The target was the hydrogenase maturation factor HypA from Bacteroidota.

Target sequence: MHELSLAMNIVEIVREEADKIGRCAVKRIDLEIGGHSGVVMEALTFAMDEAIKGTPLAEAKINYHWVEAVAACQECCQEFKPTEFDHICPHCNSMQTYLIHGKELKVKSVELEEL

Starting minibinder: NSEEINVRIRNDGIIEIEAVQKDEYKGEQKMIIRLTPRALKGEYTEEEKIEAGLRRMRRIADRLERRYRAEGRTFTKEISVDENGDVVMTVIVQ

Structure prediction before any mutation:
Amino acid sequence: MHELSLAMNIVEIVREEADKIGRCAVKRIDLEIGGHSGVVMEALTFAMDEAIKGTPLAEAKINYHWVEAVAACQECCQEFKPTEFDHICPHCNSMQTYLIHGKELKVKSVELEEL
Amino acid sequence: NSEEINVRIRNDGIIEIEAVQKDEYKGEQKMIIRLTPRALKGEYTEEEKIEAGLRRMRRIADRLERRYRAEGRTFTKEISVDENGDVVMTVIVQ
């Protein structure tokens, strides 16, 4: 499952950063998830809850920060909210567009407590 | 790839870590880590807090150095005390 692999990778990242500091408990994890990341939030939530079991992260509160997709037009330089199906500039109808935000899949922050 | 780690031990004991990874293709990636230490408070003088912070920072630095050396990477650091009595460290890993 795609979301399970993402969750396991997130757990690994958090564990590696925590290990650099020493023995600590992970209290909170804040994730940034883009609206065009391809992530199904319900599946990711379930996958994260499973992935943290049996790890130092087991009691962590996980916050999911949704990032709205934003695109820019290369022709008229205006920003717009793309749909999931097309990235045509609504101002000049150019297809020369690219995402500025919306594909985020990262750990924004972690709160630790020393043991 | 290079990493920059900025560590601050605040006068109230909270440890803030900013991990910045610079990747040629992904650009700058930043993660914020906040650590609440065990047994935060008693009545301590400003000098006692600074000395405790310096000892803690040296332990953090030693741990980081051992870890990065084990990965075959270079490690440089600078530790100081700022105007507010916070102990600060900048680490560059290459």

Every structure and binding outcome described here was predicted by computation, and none was measured in an assay.

With Arg38 to Lys and Arg67 to Phe, the binder appeared to bind more tightly in the model. Lys38, in a loop, kept a backbone hydrogen bond to the target's Glu114 and packed against it instead of Leu115. Phe67, on the binder's helix, lay against the target's Lys20 as arginine had, perhaps more comfortably without a like charge. Either substitution could have been responsible, and both entered the baseline, the best design so far.

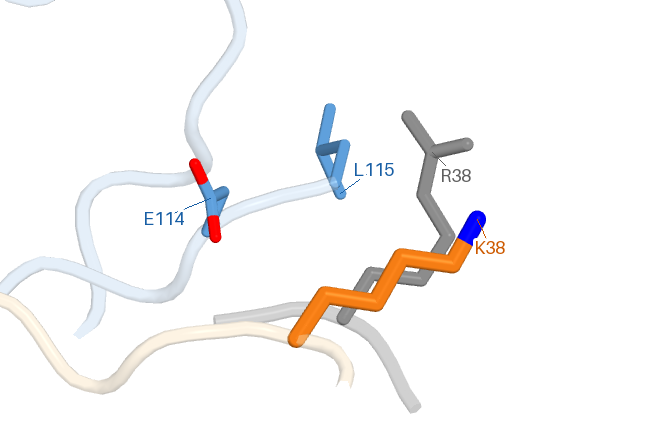
Arg38 to Lys near the target's Glu114 and Leu115, with the old side chain gray, the new one orange and target residues blue. In every panel, a dashed line is a polar contact in that particular model; only those that persist from model to model count as bonds in the text.

Gln21 to Val with Lys38 to Trp sharply lowered predicted binding. The binder's Gln21 had rested on the target's Lys106 and Val107 and hydrogen-bonded to the Val107 backbone. Valine, whose side chain cannot make that bond, met the target's Ile13 and Glu17 instead. Trp38 lost Glu114 and found no steady partner. Either loss could have mattered, and the baseline stood.

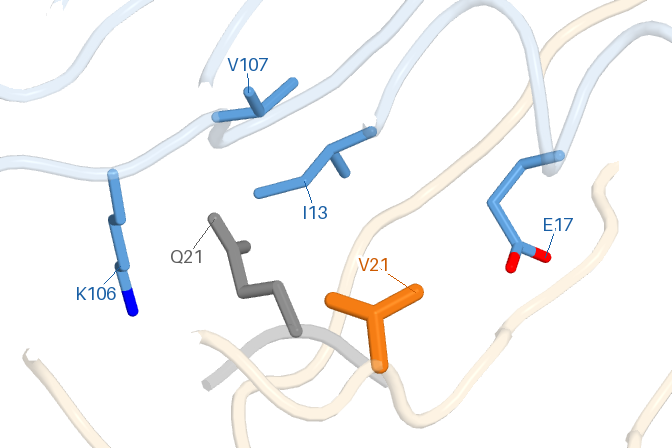
Gln21 to Val, with the target's Ile13, Glu17, Lys106 and Val107.

With Asp23 to Ser and Gln29 to Asn, the binder was expected to bind about as tightly as before. Ser23 gave up a glancing contact with the target's Leu105, while Asn29 settled more firmly against its Lys106. These looked like minor exchanges at the rim of the interface, and neither was kept.

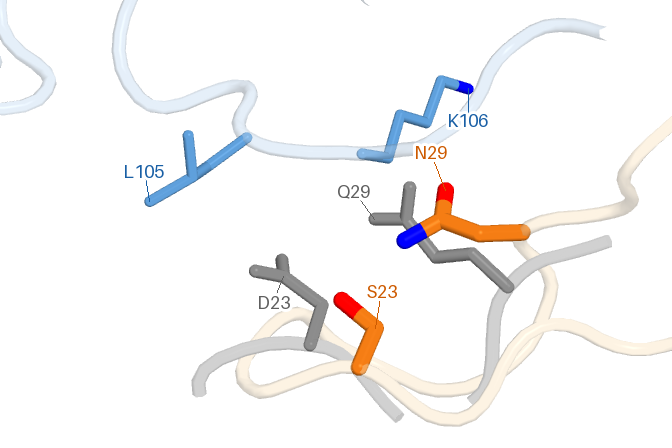
Gln29 to Asn and Asp23 to Ser, with the target's Leu105 and Lys106.

The Leu35 to Arg substitution seemed to hurt predicted binding badly. Leucine, on the binder's third strand, had packed against the target's Leu112, Glu113 and Glu114. Arginine reached over to hydrogen-bond with the backbone of the target's Ile21 and Arg23, but Glu113 was lost, as was the backbone bond from the binder's Lys38 to Glu114. A long, charged side chain probably fitted poorly here, so leucine stayed.

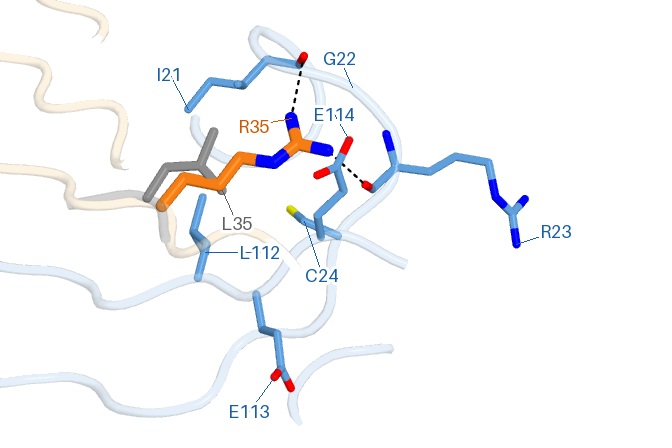
Leu35 to Arg, with the target's Ile21 to Cys24 and Leu112 to Glu114.

Per the model, Leu35 to Met with Phe67 to Glu probably impaired recognition of the target. Methionine preserved leucine's contacts and added the target's Ile21. Glu67 let go of the target's Lys20, despite their opposite charges. That lost packing was a plausible cause, though methionine could not be cleared, and both were dropped.

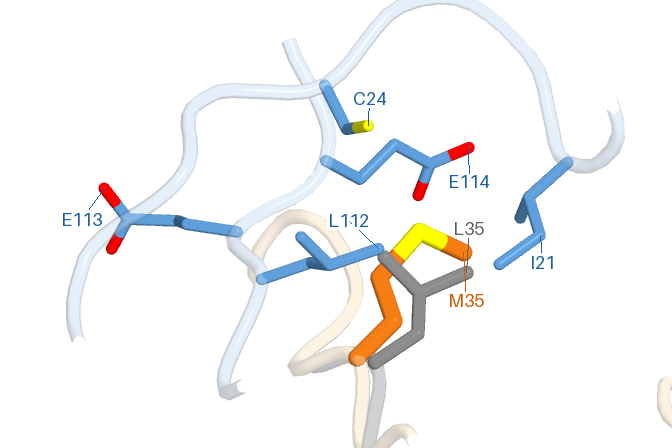
Leu35 to Met, with the target's Ile21, Cys24 and Leu112 to Glu114.

Following Ile32 to Ser and Thr90 to Asn, the modelled complex was more stable. Ser32 made the same backbone hydrogen bonds to the target's Lys108 and Val110, the kind that join neighbouring strands in a sheet. Position 90 had no lasting target contact with either residue, and the binder's Met31 and Arg34 actually lost contacts. The contacts did not explain the gain, but this mutant became the baseline.

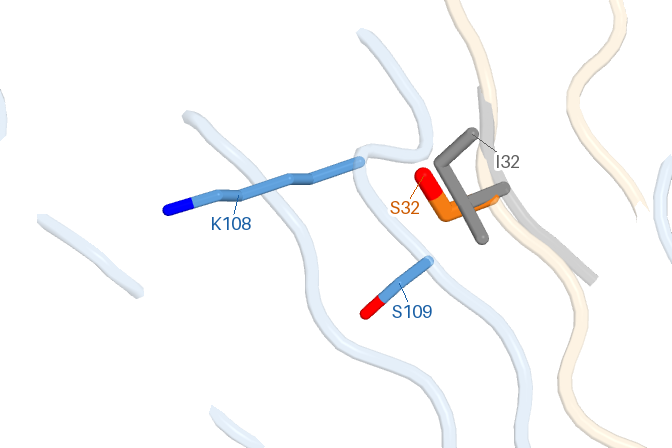
Ile32 to Ser, with the target's Lys108 and Ser109.

With Ile33 to Thr and Arg63 to Leu, the binder appeared to bind far less tightly, and the model could not place it reliably. Ile33 had packed against the target's Glu17 and Leu112. Arg63 had lain along the target's Lys20, Ile21 and Gly22, hydrogen-bonding to the backbone of Asp19 and Lys20. Threonine offered less hydrophobic surface and leucine no side-chain hydrogen bonds, so either could have been costly. Neither was retained.

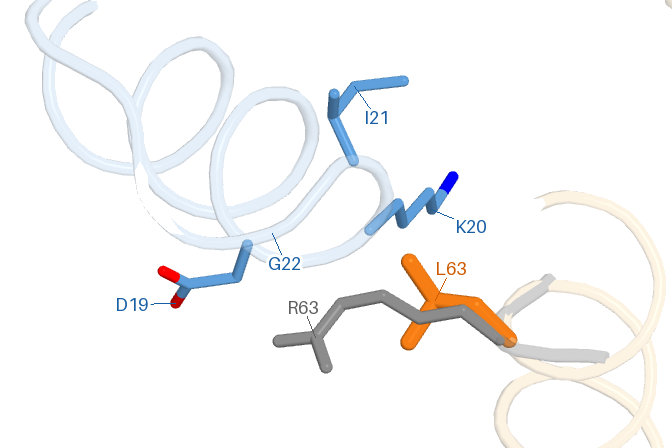
Arg63 to Leu, laid onto the earlier design's pose, with the target's Asp19 to Gly22.

Pro37 to Ala with Phe67 to Leu greatly lowered predicted binding, leaving no trustworthy arrangement of the complex. Pro37 had only grazed the target's Glu114, although its rigidity may have shaped the binder's loop. Phe67 had covered the target's Glu16 and Lys20, perhaps better than a smaller leucine could. The two effects could not be separated, and the baseline held.

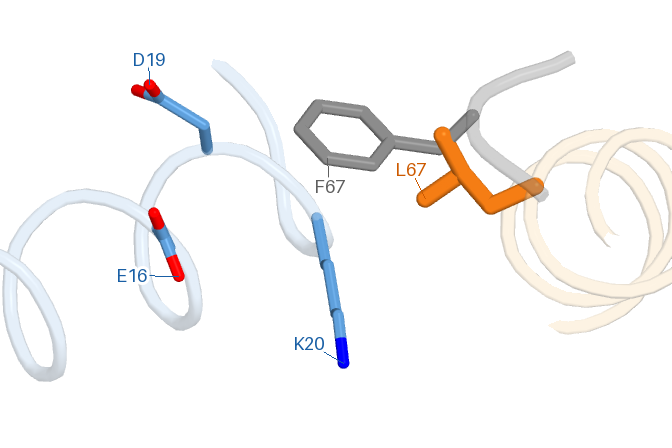
Phe67 to Leu, with the target's Glu16, Asp19 and Lys20.

With Arg34 to Leu and Lys38 to Phe, the binder was expected to bind less tightly. Leu34 kept the backbone bonds to the target's Val110 and Leu112 and packed against Glu111. Phe38 still touched the target's Leu115 but lost the hydrogen bonds to it and to Glu114. Removing two positive charges beside this acidic stretch may also have contributed. The mutant was set aside.

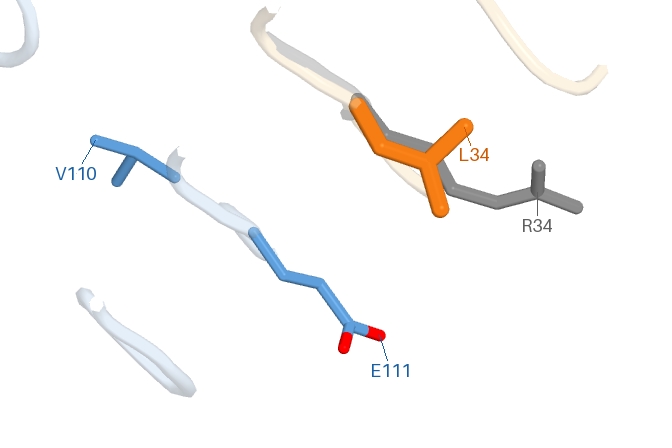
Arg34 to Leu, with the target's Val110 and Glu111.

The combination of Lys30 to Phe and Ser32 to Glu seemed to hurt predicted binding. Phe30, like lysine, only brushed the target's Val107 and Lys108, and it no longer reached Lys106. Glu32 kept the backbone pairing with the target's Lys108 and Val110. Such similar contacts left the decline unexplained, and neither substitution went forward.

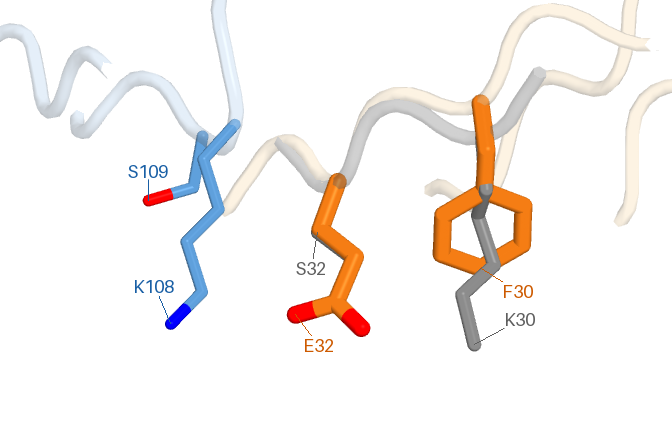
Ser32 to Glu and Lys30 to Phe, with the target's Lys108 and Ser109.

Per the model, Ile33 to Trp with Pro37 to Lys probably impaired recognition severely, and no dependable binding position emerged. Tryptophan may have been too bulky for isoleucine's place between the target's Glu17 and Leu112. However, the binder had also lost its loop proline beside the target's Glu114, so the blame was uncertain. The baseline was unchanged.

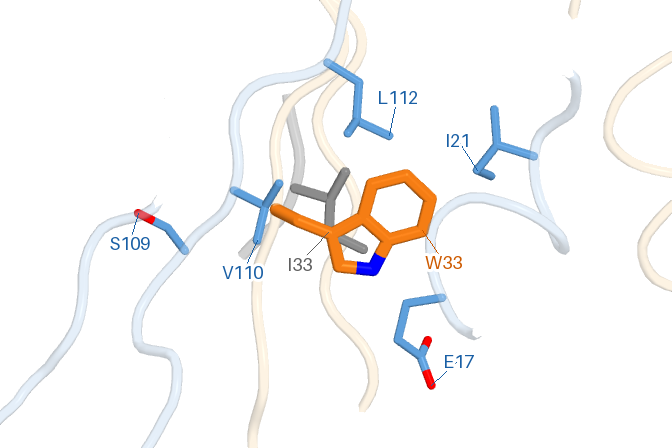
Ile33 to Trp, with the target's Glu17, Ile21, Ser109, Val110 and Leu112.

Following Lys30 to Ala and Leu35 to Tyr, the modelled complex was less stable. Ala30 lost only a faint contact with the target's Lys106. Tyr35 reached the target's Ile21 and Cys24 and retained Leu112 and Glu114, but left Glu113. The ring may have fitted less well than leucine, though the alanine could also have mattered. Both were discarded.

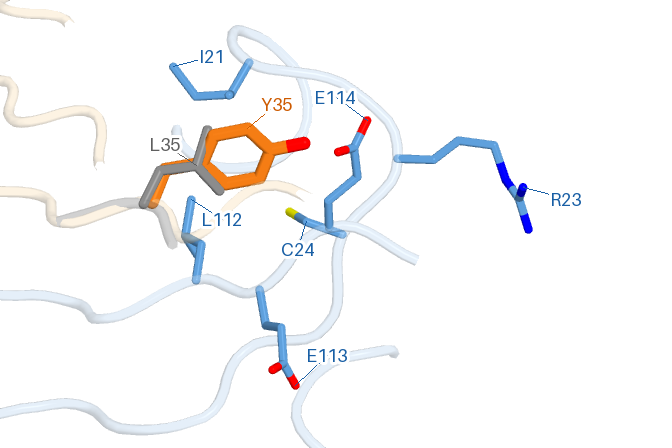
Leu35 to Tyr, with the target's Ile21, Arg23, Cys24 and Leu112 to Glu114.

With Ile33 to His alone, the binder appeared to bind far less tightly, and its predicted placement became unreliable. A flat, polar ring had replaced the aliphatic group packed against the target's Glu17 and Leu112. Together with the threonine and tryptophan mutants, this suggested a site selective for both hydrophobicity and shape. Isoleucine remained.

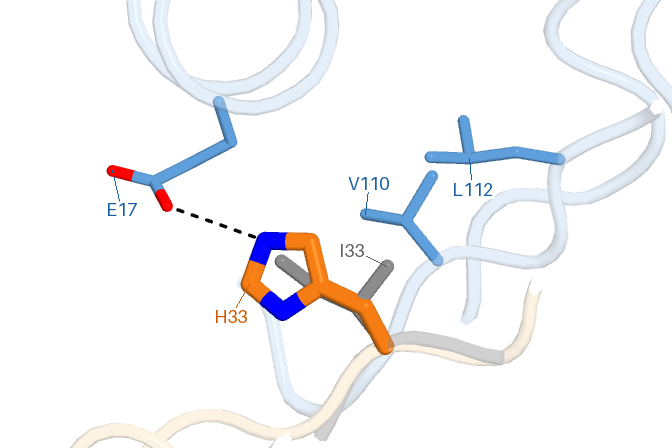
Ile33 to His, with the target's Glu17, Val110 and Leu112.

Arg34 to Tyr with Arg63 to Met lowered predicted binding. Tyr34 preserved the strand pairing and added packing against the target's Ser109. Met63 touched only the target's Ile21, losing arginine's hydrogen bonds to the backbone of Asp19 and Lys20. That was the more visible loss, but the tyrosine was not tested separately. Both arginines stayed.

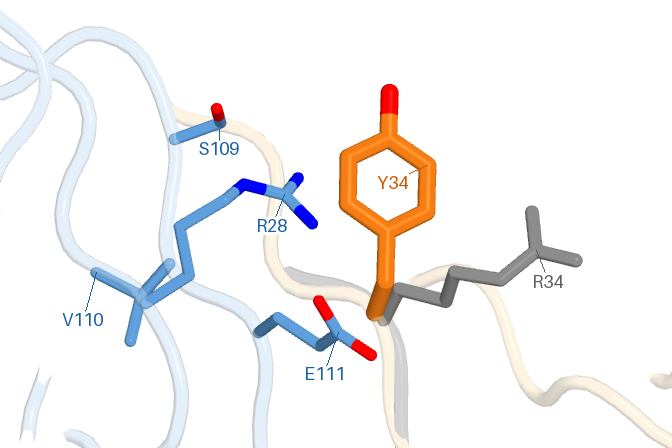
Arg34 to Tyr, with the target's Arg28, Ser109, Val110 and Glu111.

With Ile60 to Leu, the binder was expected to bind more tightly. Isoleucine, on the binder's helix, had made no consistent contact with the target, whereas leucine lightly touched the target's Lys20 and Ile21. Leucine branches farther from the backbone and generally suits helices better, so fit or helix stability may have improved. This mutant became the new baseline.

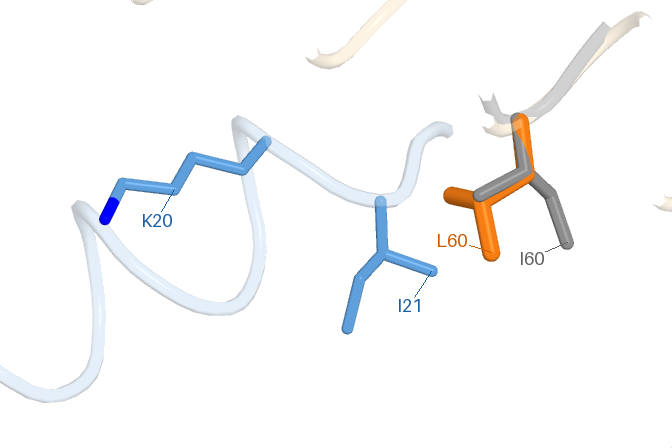
Ile60 to Leu, with the target's Lys20 and Ile21.

The Arg56 to Leu substitution seemed to hurt predicted binding. Arginine had formed a salt bridge with the target's Glu114, while leucine made no steady contact. The binder's Arg59 took over the bridge, but its Arg63 stopped packing against the target's Lys20. The replacement bridge apparently did not compensate, and Arg56 was kept.

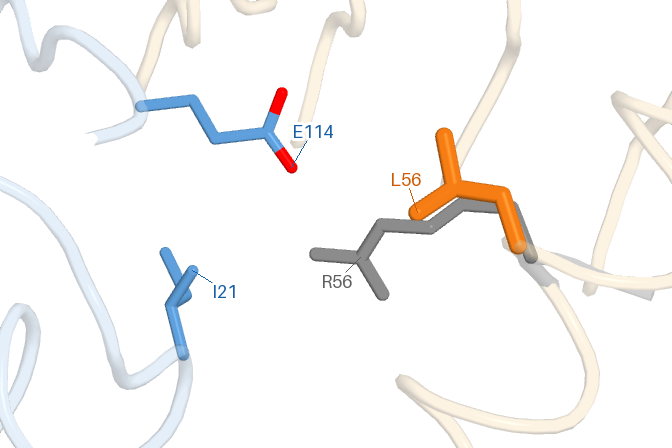
Arg56 to Leu, with the target's Ile21 and Glu114.

Per the model, Ile33 to Leu probably left recognition of the target intact. Leucine kept the packing against the target's Ile21 and Leu112 and exchanged Glu17 for Val110. An aliphatic side chain of the same size seemed acceptable here, but it offered no clear gain and was not adopted.

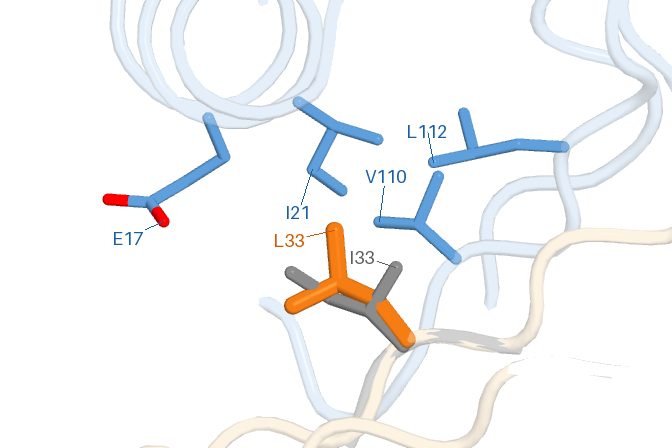
Ile33 to Leu, with the target's Glu17, Ile21, Val110 and Leu112.

Following Leu35 to Glu and Phe67 to Glu, the modelled complex was far less stable, with no well-defined arrangement. Glu35 put a negative charge where leucine had packed against the target's Leu112, Glu113 and Glu114, and position 67 lost the ring that had covered Glu16 and Lys20. Glu67 had been less damaging alongside Met35, which pointed toward Glu35, although that comparison involved an earlier baseline. Neither was kept.

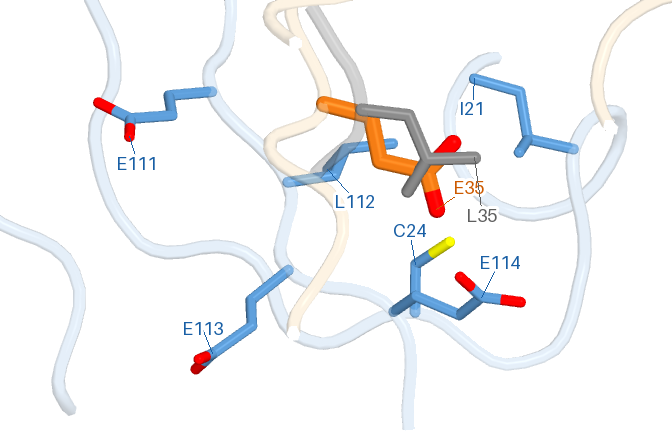
Leu35 to Glu, with the target's Ile21, Cys24 and Glu111 to Glu114.

The best design overall was therefore the Ile60 to Leu mutant, which also carried Arg38 to Lys, Arg67 to Phe, Ile32 to Ser and Thr90 to Asn. It was predicted to bind far better than the starting design, with a confidently modelled interface.

Final binder: NSEEINVRIRNDGIIEIEAVQKDEYKGEQKMSIRLTPKALKGEYTEEEKIEAGLRRMRRLADRLERFYRAEGRTFTKEISVDENGDVVMNVIVQ

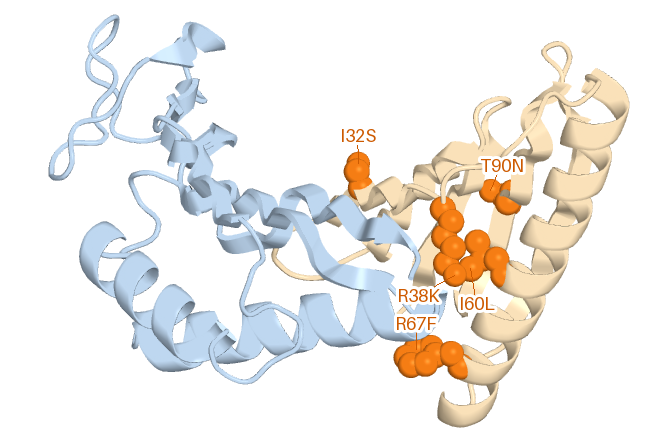
The whole final complex, with the target pale blue, the binder pale orange and side chains that differ from the start as orange spheres.

For this target, the predictions favored a binder strand paired with the target's Lys108 to Glu114, through backbone hydrogen bonds from positions 32, 34 and 36. Along that strand, position 33 needed a mid-sized aliphatic side chain, isoleucine or leucine, against the target's Ile21 and Leu112. Position 35 did best with leucine.

On the binder's helix, the predictions favored Arg56 for its salt bridge to the target's Glu114, and Leu60 beside the target's Lys20 and Ile21. With less certainty, since they were only changed in pairs, they supported Arg63 bonding to the end of the target's helix, Phe67 over its Glu16 and Lys20, and the binder's Arg34, Pro37 and Lys38.

The choices to avoid were polar or bulky residues at binder position 33, charge at 35 and loss of the arginine at 56, and more tentatively aromatic rings at 38 and glutamate at 67.